The target was a carrier domain-containing protein from unclassified Verrucomicrobiota.

Target sequence: MTNTAQRVRELAAEEFQVSANEVQPTSGPEDIKGWDSTAHMRLMARIEETFSVSLDIEEIVEMVTIQAIIDTIKAKIGKS

Starting nanobody, numbered sequentially along the chain: EVQLVESGGGLVQAGGSLRLSCVASGILLFLTPMAWYRQPPGNERDWVATIKGRRIKYADSVKGRFTVSRDNAKNTLYLQMNSLEPEDTATYYCWDKNNKIWGQGTLVTVSS

A model of the two together, with the target as the first chain:
Amino acid sequence: MTNTAQRVRELAAEEFQVSANEVQPTSGPEDIKGWDSTAHMRLMARIEETFSVSLDIEEIVEMVTIQAIIDTIKAKIGKS
Amino acid sequence: EVQLVESGGGLVQAGGSLRLSCVASGILLFLTPMAWYRQPPGNERDWVATIKGRRIKYADSVKGRFTVSRDNAKNTLYLQMNSLEPEDTATYYCWDKNNKIWGQGTLVTVSS
């Protein structure tokens, strides 16, 4: 459901200290100034909590866009 | 603690190629605005390229000849240098803009 995408955008906006409208699926660290290492790792922790998933470092370092984050979460919560 | 270690420099003939590496610790490279600079003998450091996330920018003098890439899993930044010319002779540095940290540099010498 698109609810995953909307929830990720909201969490990212909070952690990156930007409005949700500034967080687009194509957005990456190069587009959002608040998207630094600390904010990224905080976002990862909130994602693990919110979606009840576990992220490993190999996944975390490949999340170079908001869409990549969403895709990873969807893959981890499975087909349900 | 942030550390940057460059390697891959050496002596190469004009027209040749080299690939430089910058291994980082204490930061995640894909989230950090990084740069390559070079310092020709007896001159100031000159900007070569910048990378943050997927955005890469090059100095006009190296466009089409140099390519920046990154291996996120190895936390390593690369500079592929092709069609090298004697004026490319310099000590090359990677630089972390946020923390203001330089690597120790790696020397590239291009012979004619």
């Amino acid at each position: 459901m698109t609810n995953t995408a909307q929830r990720v955008r909201e969490l990212a906006a909070e952690e990156f200290q930007v409005s949700a409208n500034e967080v687009q699926p194509t957005s990456g660290p190069e587009d959002i100034k608040g998207w630094d290492s600390t904010a990224h790792m905080r976002l990862m922790a909130r994602i693990e909590e919110t979606f009840s998933v576990s992220l490993d470092i190999e996944e975390i370092v490949e999340m170079v866009t908001i869409q990549a984050i969403i895709d990873t979460i969807k893959a981890k919560i499975g087909k349900s | 603690e942030v550390q940057l270690v460059e390697s891959g420099g050496g002596l190469v003939q004009a027209g040749g190629s080299l690939r430089l590496s910058c291994v980082a610790s204490g930061i995640l490279l894909f989230l950090t605005p990084m740069a390559w600079y070079r310092q020709p003998p007896g001159n100031e450091r000159d900007w070569v390229a910048t990378i943050k996330g997927r955005r890469i920018k090059y100095a006009d003098s190296v466009k089409g000849r140099f390519t920046v890439s990154r291996d996120n899993a190895k936390n390593t930044l690369y500079l592929q240098m092709n069609s090298l010319e004697p004026e490319d002779t310099a000590t090359y540095y990677c630089w972390d803009k946020n923390n203001k940290i330089w690597g120790q540099g790696t020397l590239v010498t291009v012979s004619s």

Every structure and binding change you will meet here was computed, not measured.

## Round 1: L28I/R54H

We began with L28I/R54H. In the binder's CDR1, L28 grazed the target's S37, M41 and V61. In CDR2, R54 formed salt bridges with target E30 and D31, hydrogen-bonded to the T26 backbone and touched T65. The variant's predicted affinity sank far below the starting design's. No reliable pose emerged. Histidine is short and mostly neutral, so lost salt bridges were a plausible cause, though L28I could have contributed.

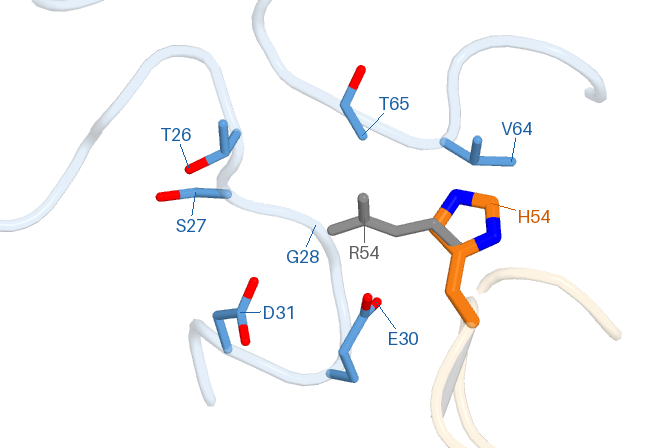
R54H overlaid on the earlier pose near target T26, E30 and D31, with the old side chain gray, the new one orange and target residues blue. Throughout, dashed lines are the polar contacts of just the one model drawn; the description keeps to bonds found in a majority of the models.

## Round 2: L28F

L28F enlarged that lightly engaged leucine. The binder's modelled hold on the target was about unchanged, so we kept the starting design. F28 rested against target M41, I57 and V61, a greasy patch that apparently had room for a ring but offered little reward.

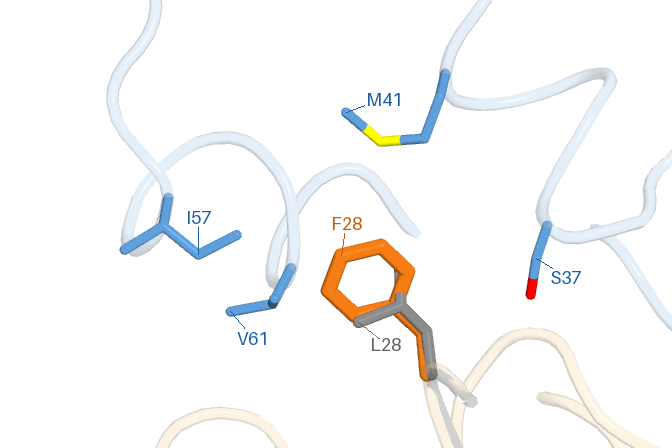
L28F beside target S37, M41, I57 and V61.

## Round 3: R54F

R54F put an aromatic ring in place of the arginine bridging target E30 and D31. The predictions classed it as strongly affinity-reducing. The binder found no dependable pose, presumably because phenylalanine supplies neither charge nor side-chain hydrogen bonds.

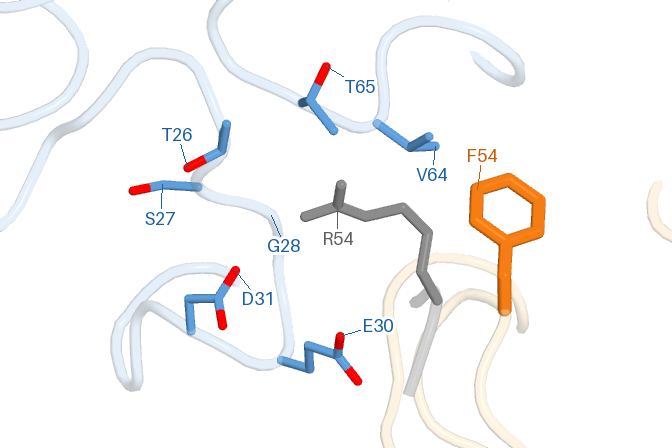
R54F near target T26, E30 and D31.

## Round 4: R54K

R54K kept the positive charge facing the same acidic pair. It rendered the binder far less potent in the predictions, and the pose was uncertain. Charge alone was evidently insufficient. The site probably needed arginine's reach and its flat guanidinium group, which can donate hydrogen bonds to several partners.

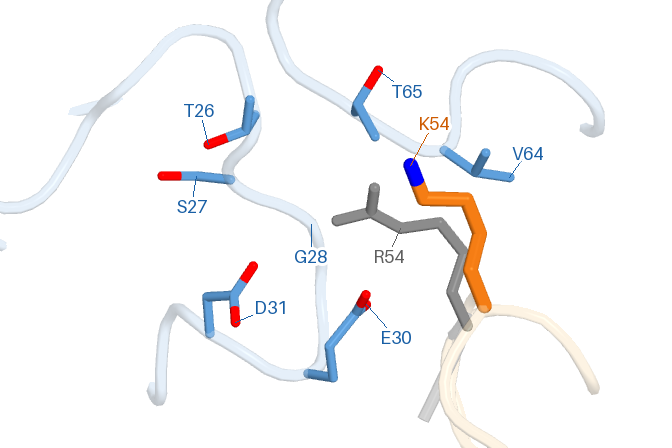
R54K near target T26, E30 and D31.

## Round 5: F30Y/G53L

Next came F30Y/G53L. The binder's F30 lay against target H40, V61 and V64, while its G53 brushed E30. Predicted affinity fell far below the running best, with no trustworthy pose. Leucine may have crowded the CDR2 turn, or the new hydroxyl may have suited its hydrophobic surroundings poorly.

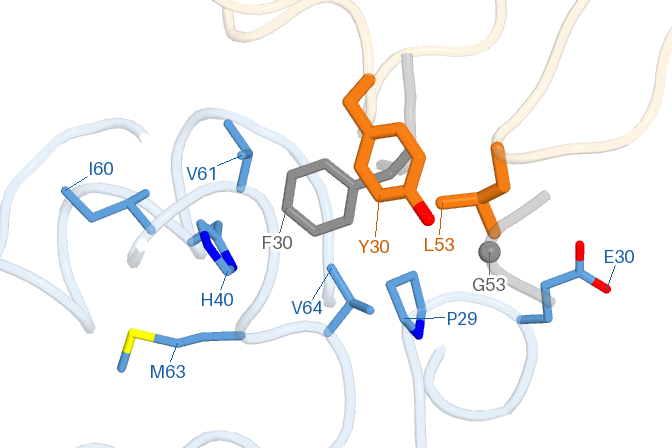
F30Y/G53L near target E30, H40, V61 and V64.

## Round 6: L31F/G53Y

L31F/G53Y introduced two rings. The binder's L31 sat against target P29, D36, S37 and H40, and G53 skimmed E30. The computed hold was weaker, and no pose was convincing. Losing glycine's small size and flexibility was one possible reason, but we could not separate the mutations.

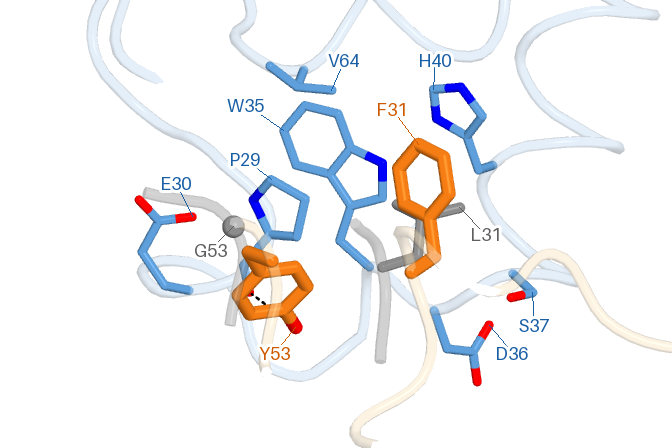
L31F/G53Y near target P29, E30, D36, S37 and H40.

## Round 7: F30Y/P33K

F30Y/P33K changed the ring touching target H40, V61 and V64, along with a CDR1 proline that had no lasting contact. The pair was predicted to be affinity-reducing. Without a reliable pose, we had no contacts to tell us why.

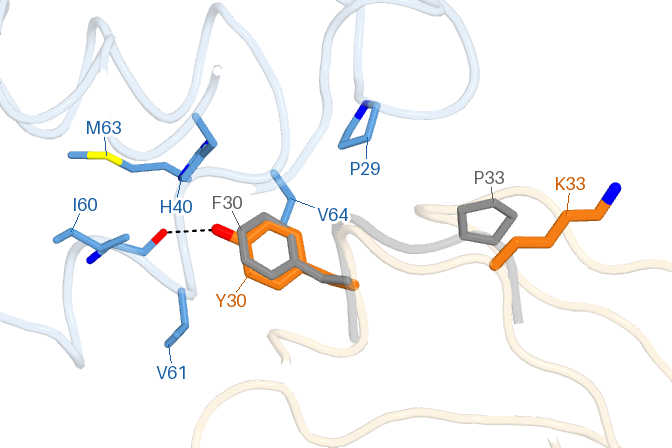
F30Y/P33K with target H40, V61 and V64.

## Round 8: L28P/F30Y

L28P/F30Y altered two binder residues that both reached target V61, the leucine only lightly. It left the binder far less potent by prediction, with its placement unresolved. Proline restricts the backbone and removes an amide hydrogen, which may have distorted CDR1, although tyrosine was also a suspect.

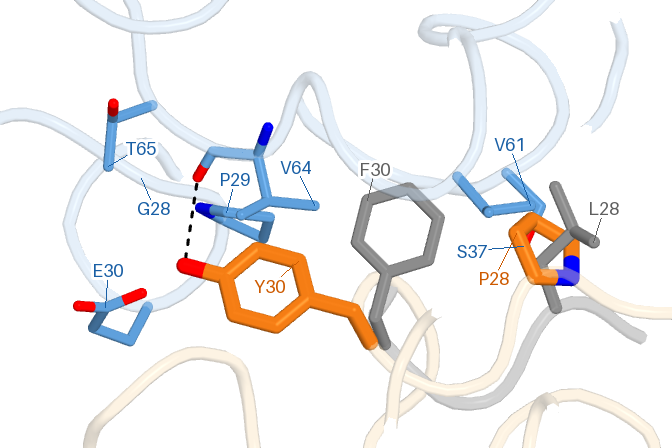
L28P/F30Y near target P29, S37, V61 and V64.

## Round 9: F30Y/L31F

F30Y/L31F changed neighbours that both touched target H40, with F30 also on V61 and V64, and L31 on P29, D36 and S37. Predicted affinity rose far above the running best, and we carried both mutations forward.

Y30 now lay against target P29 and V64. F31 kept leucine's partners, added W35 and V64, and formed a backbone hydrogen bond with S37. The binder's L28 also engaged S37 and M41, while its framework N72 let go of V61. Each mutation had appeared in a losing pair, so the rings may have worked together, F31 filling the site as Y30 shifted toward P29.

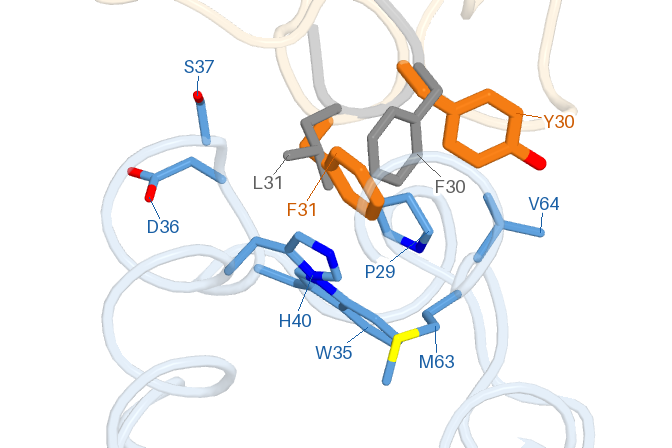
F30Y/L31F against target P29, W35, D36, S37, H40 and V64.

## Round 10: Y30A/F31H

Y30A/F31H replaced both rings covering target P29 and V64. The modelled hold was much weaker. The pose changed, and neither new residue kept a stable contact. Alanine and the more polar histidine probably buried too little hydrophobic surface to anchor CDR1.

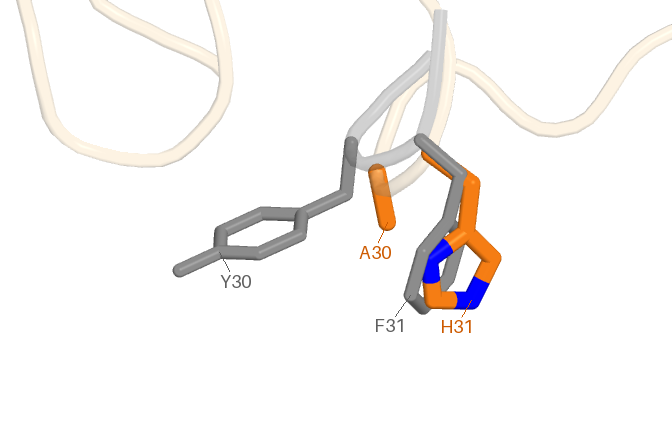
Y30A/F31H, with the earlier binder overlaid on the new pose and no target residue close enough to draw.

## Round 11: I27K/G53D

I27K/G53D added charges where the binder's I27 grazed target S37 and its G53 grazed P29 and E30. The calculation classed it as strongly affinity-reducing and gave no dependable pose. Aspartate could have repelled E30, or any side chain might have strained that turn, and lysine's role remained unknown.

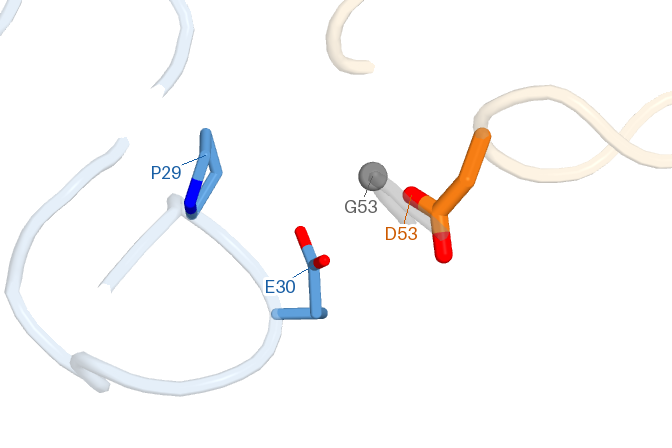
G53D beside target P29 and E30.

## Round 12: P33K

P33K returned alone, replacing a proline that still made no lasting contact. It rendered the binder more potent in the predictions and joined the running best. K33 made no stable contact either, so the contacts did not explain the gain. A freer CDR1 backbone or distant attraction to the acidic target was conceivable.

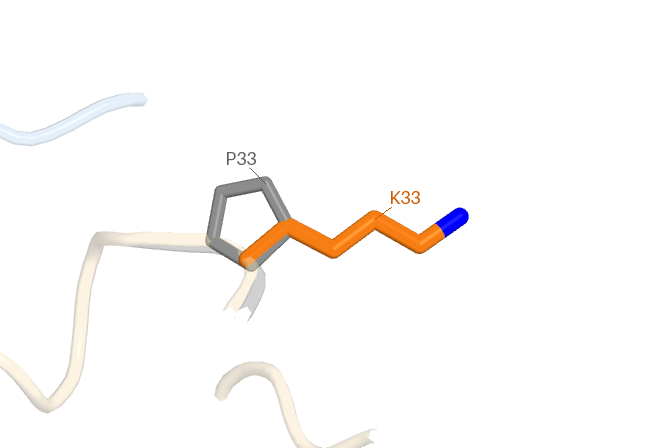
P33K, with no target residue close enough to draw.

## Round 13: I27L/T32L

I27L/T32L changed two CDR1 residues that each brushed target S37. Predicted affinity dropped far below the running best. Both leucines pressed against S37, and the binder's K52 lost a hydrogen bond to the target's W35 backbone. Hydrophobic bulk around a small polar residue may have nudged the binder out of position.

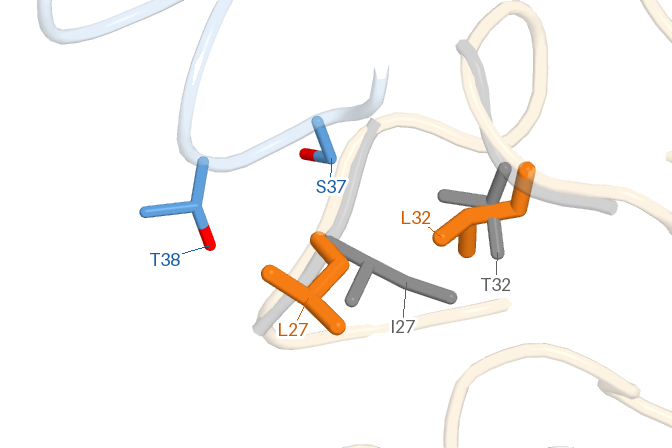
I27L/T32L beside target S37 and T38.

## Round 14: T32N/K100E

T32N/K100E changed that same threonine near target S37 and reversed the charge of a CDR3 lysine with no persistent contact. The computed hold was stronger, and we kept both. N32 hydrogen-bonded to the S37 backbone, while F31 lost its own bond there, and E100 made no lasting contact. Asparagine's amide seemed suited to this polar spot, but neither mutation was tested alone.

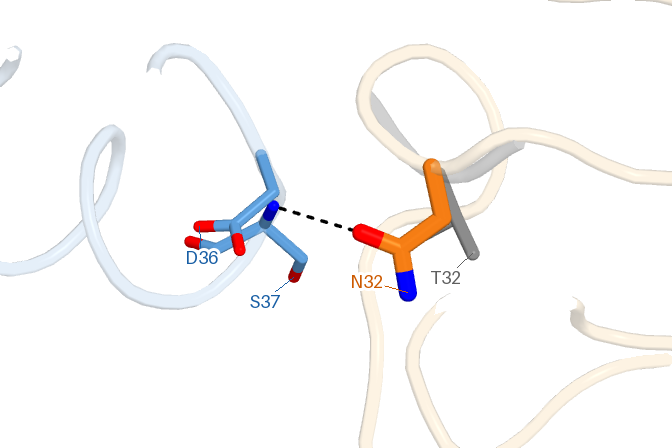
T32N beside target D36 and S37.

## Round 15: M34I

M34I replaced a CDR1 methionine with no regular target contact. It was predicted to be roughly affinity-neutral, and we retained methionine. I34 also stayed clear of the target, so the hydrophobic swap probably changed little at the interface.

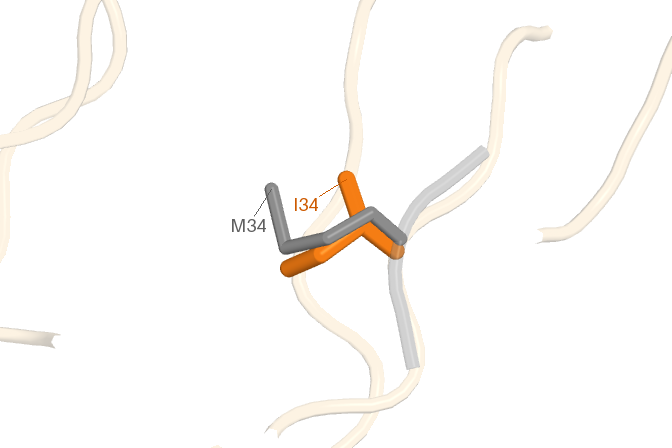
M34I, with no target residue close enough to draw.

## Round 16: F31L

F31L restored leucine where the ring touched target P29, W35, D36, S37, H40 and V64. It made the binder far less potent by prediction. L31 reached all but V64, and the binder's L28 slipped off V61. This single reversal showed that F31 mattered in this background, probably because it filled the site more completely.

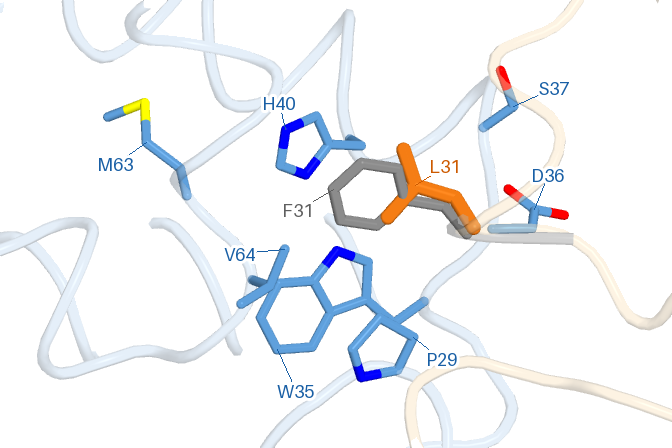
F31L among target P29, W35, D36, S37, H40 and V64.

## Round 17: F31W/G53S

F31W/G53S enlarged that same ring and replaced the glycine skimming target E30. Predicted affinity sank far below the running best. W31 added contact with target V61 and a hydrogen bond to H40, and S53 hydrogen-bonded to E30. However, the binder's K52 lost its bonds to the P29 and W35 backbones, and L28 left V61. The added bulk at either position may have displaced more useful contacts.

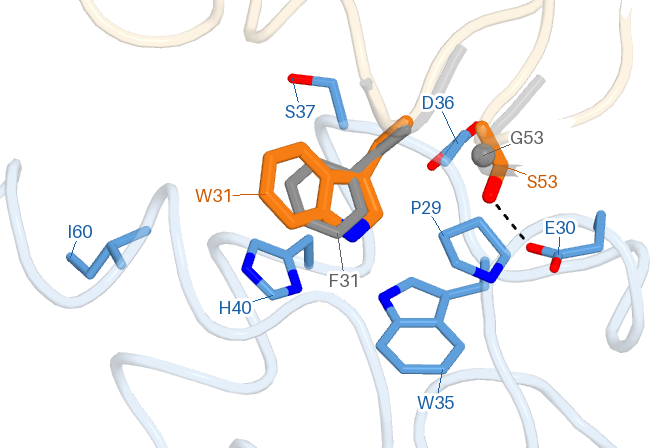
F31W/G53S near target P29, E30, W35 and H40.

## What the predictions favored

The best design overall came from round 14. It carried F30Y/L31F/T32N/P33K/K100E and was predicted to bind far better than the start, with a confidently modelled interface.

Final sequence: EVQLVESGGGLVQAGGSLRLSCVASGILLYFNKMAWYRQPPGNERDWVATIKGRRIKYADSVKGRFTVSRDNAKNTLYLQMNSLEPEDTATYYCWDKNNEIWGQGTLVTVSS

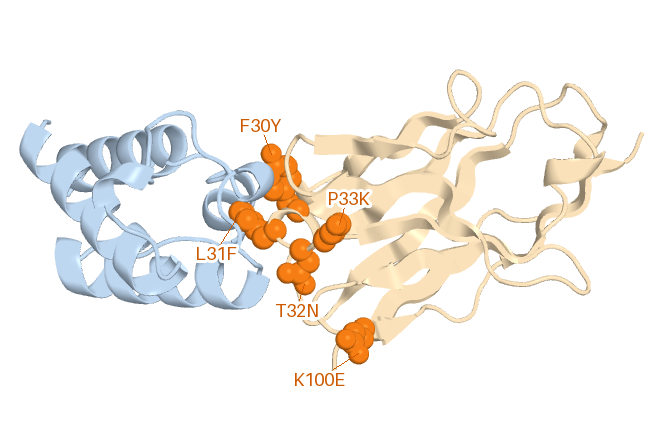
The final complex, with the target pale blue, the binder pale orange and the changed side chains as orange spheres.

So what did this target want? In CDR1, the predictions favored phenylalanine at binder position 31, seated among target P29, W35, H40 and V64, with tyrosine beside it at 30. Position 28 accepted leucine or phenylalanine against target M41 and V61. The best design also had a polar asparagine at 32, bonding to the target's S37 backbone, and benefited from lysine at 33 without a direct contact.

In CDR2, the predictions favored arginine specifically at 54, facing target E30 and D31. The binder's R55 added a salt bridge to D31, and its K52 held the P29 and W35 backbones, though neither was varied.

The changes to avoid were replacing R54, even with lysine, and shrinking F31. Every variant that replaced G53 or I27 also lost ground, although always alongside another mutation. Extra contacts were not enough: the predictions favored side chains that fitted while leaving K52's hydrogen bonds intact.